# Fitting a nanobody to an HxlR-type helix-turn-helix protein

A surface rich in polar and charged groups is awkward to bind. Water already satisfies those groups, so a binder has to compensate for whatever it displaces while also matching the shape underneath. This site on an HTH hxlR-type domain-containing protein from the Terrabacteria group posed that problem across a patch of helices, strands and loops.

Target sequence: METRTYAIGVEATMDVIGGKWKPIILCNLRHGAMRPSDLKRGITGISQKMLTQQLRELEEDNIIERKVYNQVPPKVEYYLSDYGQSLSAVLDNLCNWGESHVAHLQEQGQEIYLKCED

Starting nanobody: EVQLLESGGGEVQPGGSLRLSCAASGFTIGDYQSSWYRQAPGKQREWVSVISTSGKTLYAESVKGRFTISRDNAKNTLYLQMSSLRAEDTAVYYCTSLIFPDDPDRPGRNYWGQGTLVTVKP

Nothing here was measured: every structure and every effect on binding is a prediction. Each mutant carried one replacement and was compared with its parent, the best design up to that point.

## CDR3 against the target's loops and strands

F100H made the modelled interaction much weaker. In the parent, the binder's F100 rested against target A33, K67 and Y79, whereas the mutant could not be placed reliably on the target. Histidine keeps a flat ring but is smaller and more polar, which probably suited those residues' hydrocarbon surfaces less well.

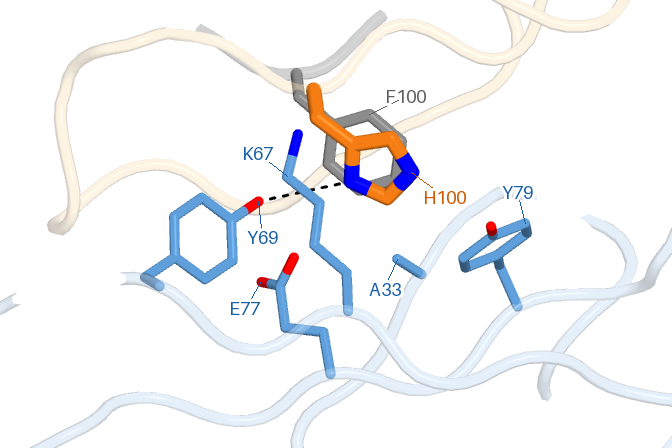
F100H beside target A33, K67 and Y79, with the old side chain in gray, the new one in orange and target residues in blue. Only one of the repeated predictions is pictured each time, with dashes for its possible hydrogen bonds; the text follows the consensus of the predictions, so the two can differ.

With G108T, the predicted interaction weakened sharply. The binder's G108 had used its backbone to hydrogen-bond with target E77 and the backbone of A33, and no dependable arrangement emerged with threonine. Glycine allows close approaches and unusual backbone angles, either of which a branched side chain could have prevented.

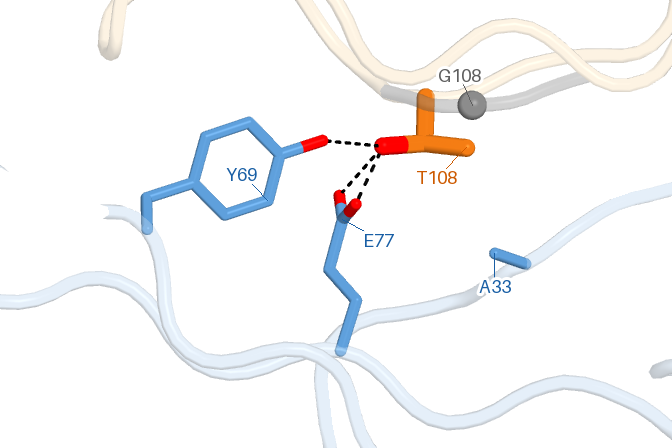
G108T near target A33, Y69 and E77.

N110Y strengthened the modelled interaction, and this mutant became the parent. The asparagine had hydrogen-bonded to the backbones of target R30 and H31, while tyrosine instead lay against R30, H31 and G32. Elsewhere, the binder's Q33 gained hydrogen bonds to target D82 and Q85, and its Y37 lost the bond to Q85. Covering this stretch with a broad ring may have been worth more than the polar contacts given up.

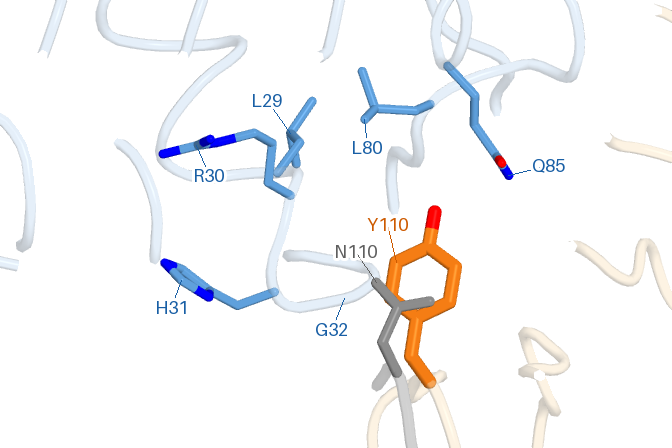
N110Y with target R30, H31 and G32.

Y110Q left the computed interaction far weaker than in the new parent. In place of a ring lying along target R30, H31 and G32, the mutant had a flexible amide, and it yielded no trustworthy complex. The loss of a broad, rigid contact surface was a plausible cause.

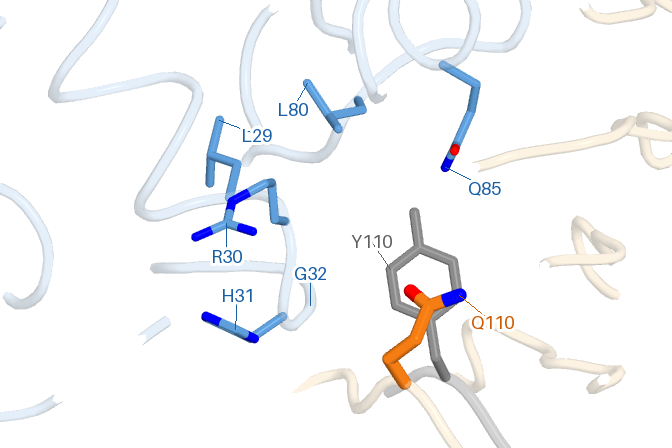
Y110Q alongside target R30, H31 and G32.

P107H produced a stronger modelled interaction and was carried forward with N110Y. The binder's proline had only grazed target A33, K75 and E77, but histidine formed a hydrogen bond to E77. Proline has no donor to offer a carboxylate, so the new bond may have helped, as may the freeing of the loop's backbone.

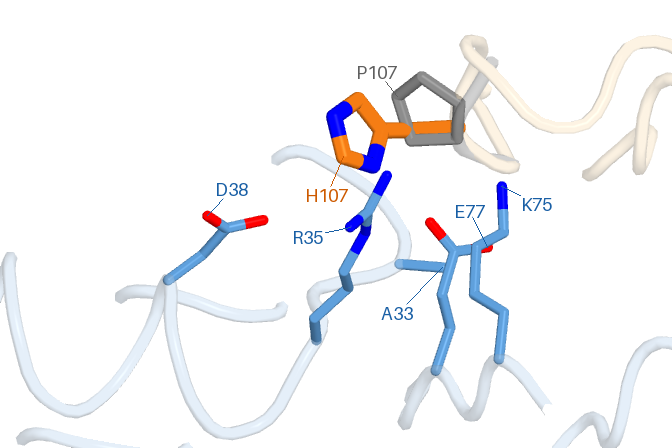
P107H near target A33, K75 and E77.

Next door, G108S greatly weakened the predicted interaction. The parent's glycine still made backbone hydrogen bonds with target A33 and E77, while the mutant's position was uncertain. Since even small, unbranched serine fared like threonine, this spot seemed to depend on glycine's compactness or backbone freedom.

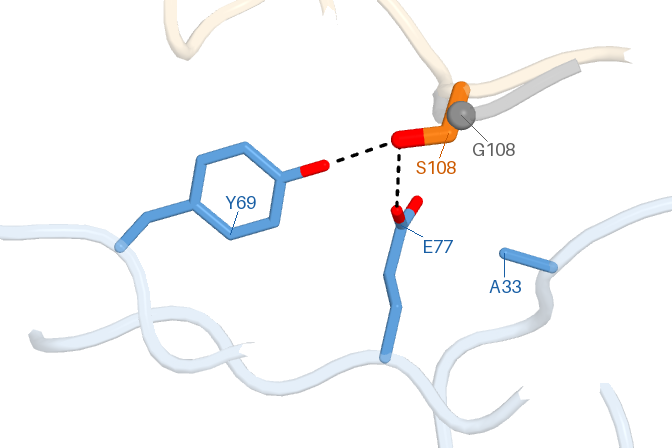
G108S beside target A33, Y69 and E77.

## Around target D82, Q85 and the H31 edge

In CDR2, S52R made the modelled interaction far weaker. The binder's S52 had sat against target D82, and with arginine there was no reliable placement to inspect. A positive charge near an aspartate can look attractive, but arginine may have been too bulky for a space that serine occupied.

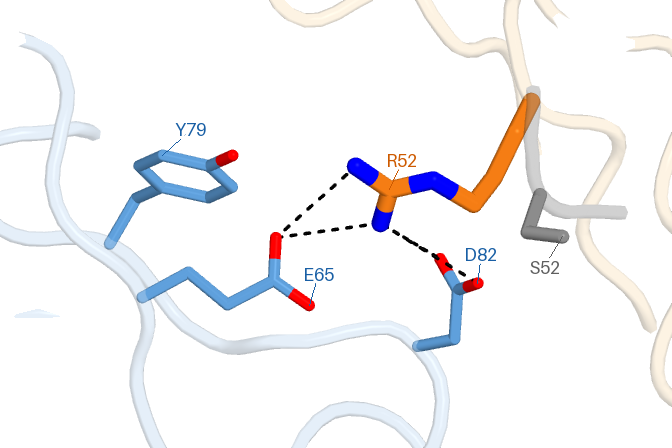
S52R with target E65, Y79 and D82.

The computed interaction became much weaker with Y110F. Phenylalanine touched target H31 and G32 just as tyrosine did in this parent, although the binder's W47 lost its hydrogen bond to target Q85. Only a hydroxyl had been removed, and no hydrogen bond from it to the target was evident. The local contacts did not explain so large a change.

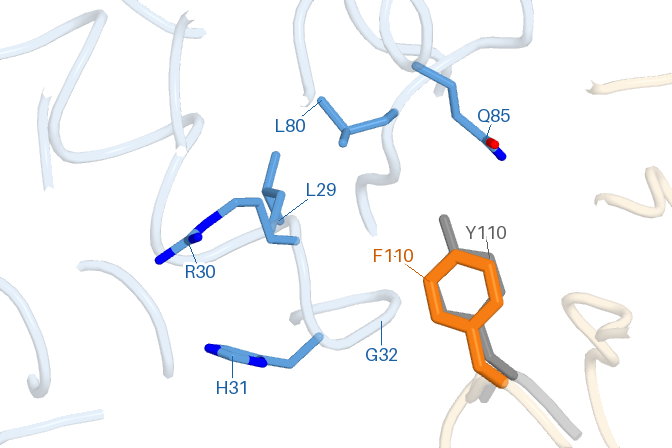
Y110F near target H31, G32, L80 and Q85.

Q33R, in CDR1, weakened the modelled interaction by a wide margin. Glutamine had hydrogen-bonded to target Q85 and the backbone of L80. Arginine bonded to the backbones of L80 and S81 and formed a salt bridge with D82, but the bond to Q85 disappeared, as did that from the binder's W47. The new contacts may not have repaid the cost of stripping water from a charge and disturbing the surroundings of Q85.

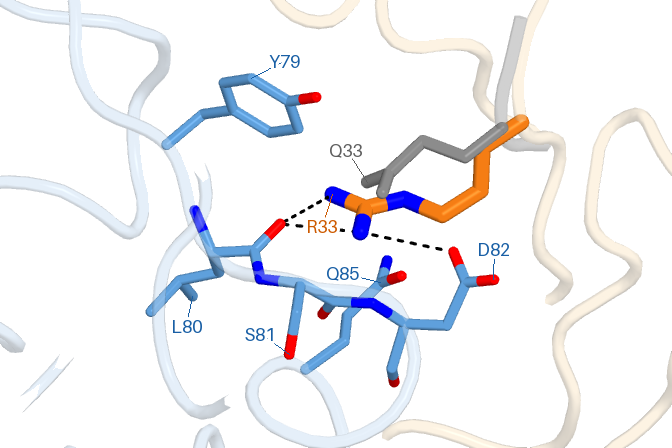
Q33R beside target L80, S81, D82 and Q85.

## The aromatic positions of CDR3

F100A gave a far weaker predicted interaction. Alanine left only a methyl group where the binder's ring had met target A33, K67 and Y79, and no credible complex resulted. This suggested that being nonpolar was insufficient without the size to cover the patch.

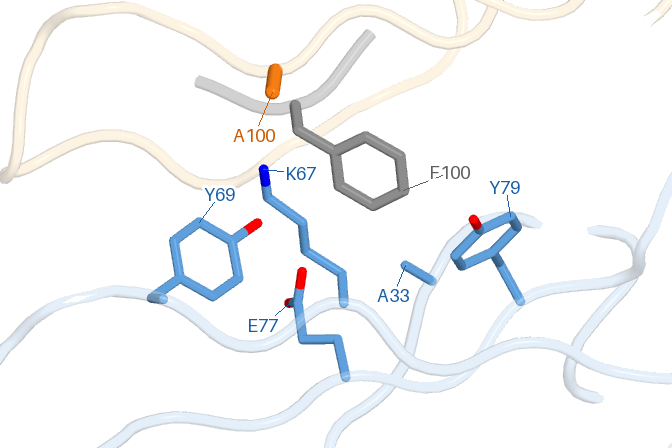
F100A laid onto the parent's pose, with target A33, K67 and Y79.

With F100I, the modelled interaction was weaker, though the drop was less severe. Isoleucine kept contact with target K67 and Y79 but no longer reached A33. The binder's D102 gained a salt bridge to target K67, its P104 met target Q71, and its Y37 bonded to target Q85. Meanwhile, binder S35 and W47 lost their hydrogen bonds to Q85, and binder L58 left target D82. A bulky aliphatic group apparently did part of the ring's job, with shifts across the interface.

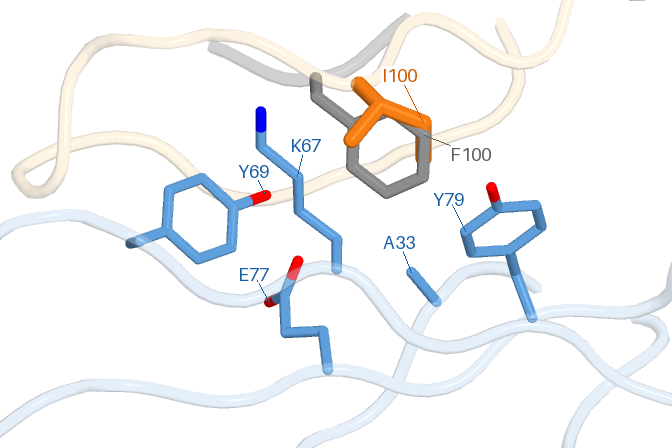
F100I against target A33, K67 and Y79.

Y110Q, tried again in the parent that now carried H107, made the computed interaction much weaker. This time there was a complex to examine, and glutamine scarcely brushed target H31 and G32, where tyrosine had rested. Binder Q33, S35 and W47 all lost hydrogen bonds to target Q85, while binder Y37 gained bonds to Q85 and S88. Tyrosine may therefore have helped to seat parts of the nanobody beyond its own loop.

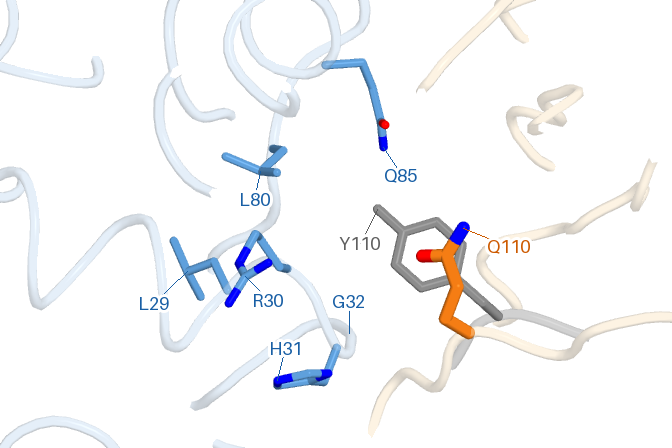
Y110Q with target H31, G32 and Q85.

A steep weakening of the predicted interaction followed Y110E. The mutant had no dependable placement, so the fate of the contacts with target H31 and G32 was unclear. Glutamate lacks the ring and holds water tightly, which probably made it a poor substitute.

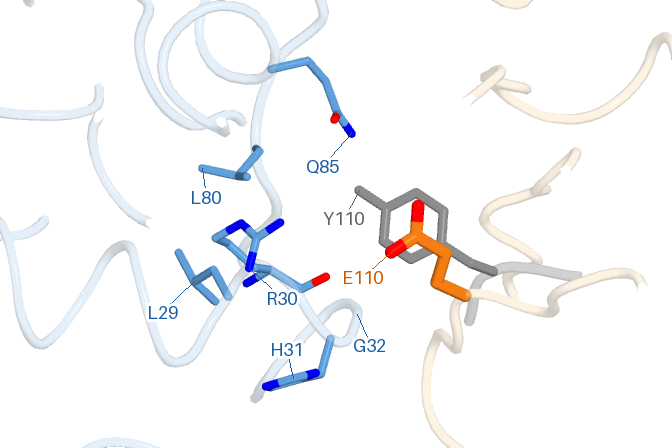
Y110E near target R30, H31 and G32.

## CDR1 and the target's S81 to Q85 stretch

Q33M made the modelled interaction stronger and joined N110Y + P107H in the parent. The binder gave up glutamine's hydrogen bonds to target Q85 and the L80 backbone, and methionine settled against S81, D82 and Q85. Flexible and uncharged, methionine sheds water more easily than glutamine or arginine. A close fit seemed to count for more here than hydrogen bonding, even among polar neighbours.

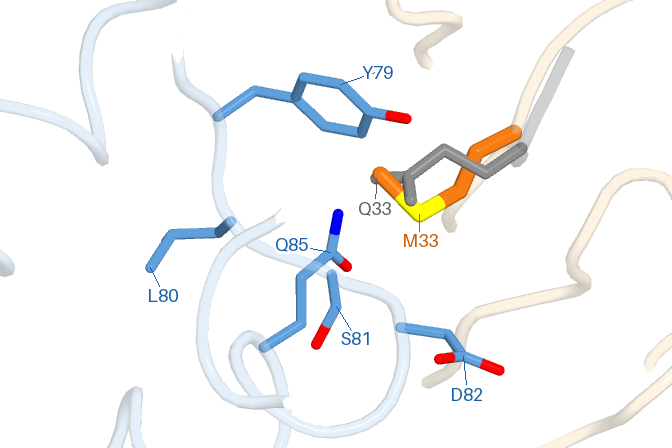
Q33M alongside target L80, S81, D82 and Q85.

## The charged neighbours of CDR3 and CDR2

F100E severely weakened the computed interaction. In this parent the binder's F100 contacted target Y69 as well as A33, K67 and Y79, while the mutant could not be positioned with confidence. Glutamate might in principle have paired with K67, but the result fitted the earlier replacements, which pointed to a need for a large nonpolar surface.

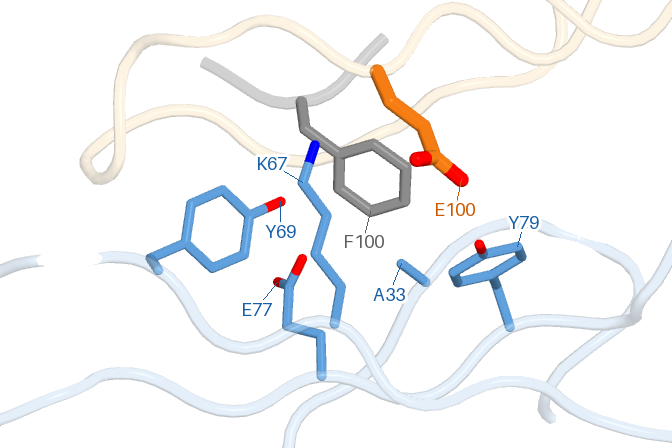
F100E among target A33, K67, Y69 and Y79.

H107Q left the modelled interaction essentially unchanged, so histidine stayed. In the parent containing M33, the binder's H107 no longer bonded to target E77 and only skimmed it, along with A33, Y69 and K75. Glutamine made a hydrogen bond to the A33 backbone without evident benefit. The earlier gain over proline may thus have owed little to any particular bond.

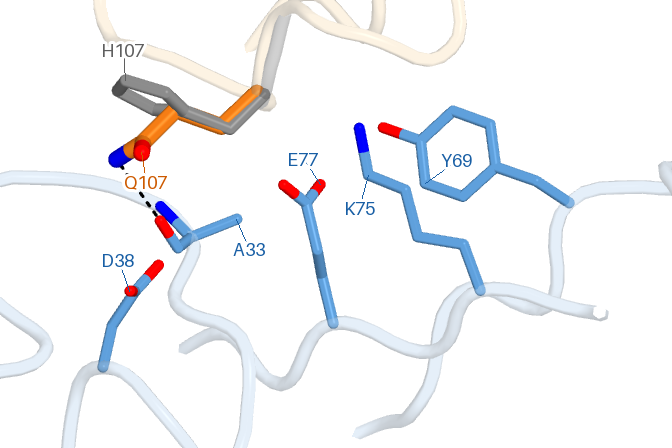
H107Q near target A33, Y69, K75 and E77.

After S52K, the predicted interaction was much weaker. Lysine kept serine's contact with target D82 and added salt bridges to E65 and D82, but the binder's L58 lost touch with D82. Elsewhere, binder M33 reached target Y79, binder Y37 bonded to target S88, and binder Q44 exchanged target D92 for N93 as a hydrogen-bond partner. As with arginine, accommodating a long, charged side chain probably cost more than charge pairing could return.

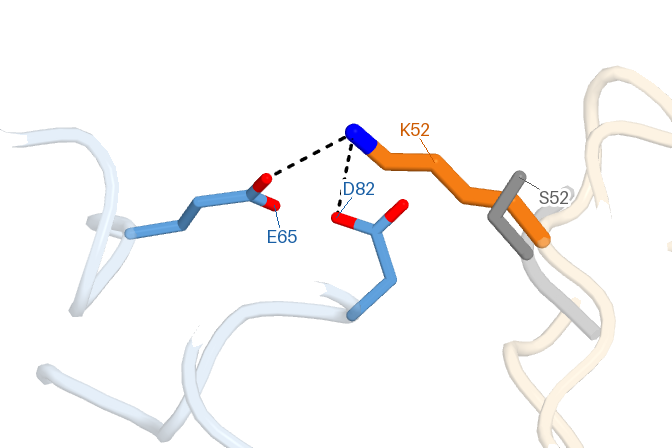
S52K with target E65 and D82.

## What the target asks of a binder

The best design overall was Q33M + P107H + N110Y. Its modelled interaction was far stronger than that of the starting nanobody, and its interface was predicted with confidence.

Final sequence: EVQLLESGGGEVQPGGSLRLSCAASGFTIGDYMSSWYRQAPGKQREWVSVISTSGKTLYAESVKGRFTISRDNAKNTLYLQMSSLRAEDTAVYYCTSLIFPDDPDRHGRYYWGQGTLVTVKP

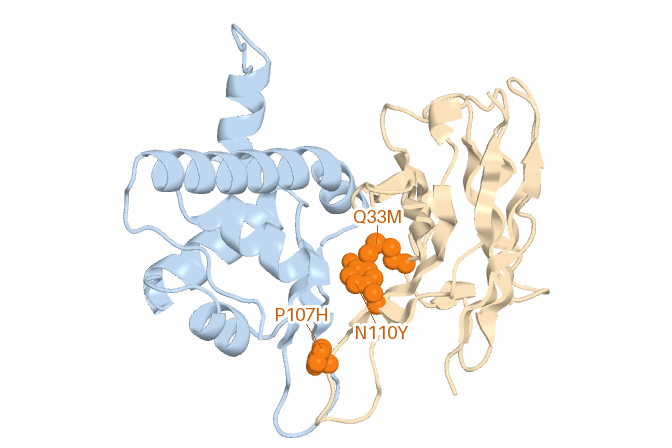
The whole final complex, with the target in pale blue, the binder in pale orange and the side chains changed by Q33M + P107H + N110Y as orange spheres.

In the binder's CDR3, the predictions favored phenylalanine at 100 against target A33, K67, Y69 and Y79, glycine at 108 for backbone hydrogen bonds to target A33, Y69 and E77, and tyrosine at 110, hydroxyl included, against target H31 and G32. Position 107 was more forgiving: histidine improved on proline, and glutamine did about as well as histidine.

Around target D82 and Q85, they favored a flexible, nonpolar methionine at binder position 33 and a small serine at 52. The binder's S35, W47, V50 and L58 completed that patch, and its Q44 bonded to target D92 and N96, although none of these was varied.

The predictions argued against adding a side chain at binder position 108, shrinking or charging the aromatics at 100 and 110, and placing long, positive side chains at 33 or 52. On this polar surface, they favored well-fitting, uncharged residues over replacements that added salt bridges.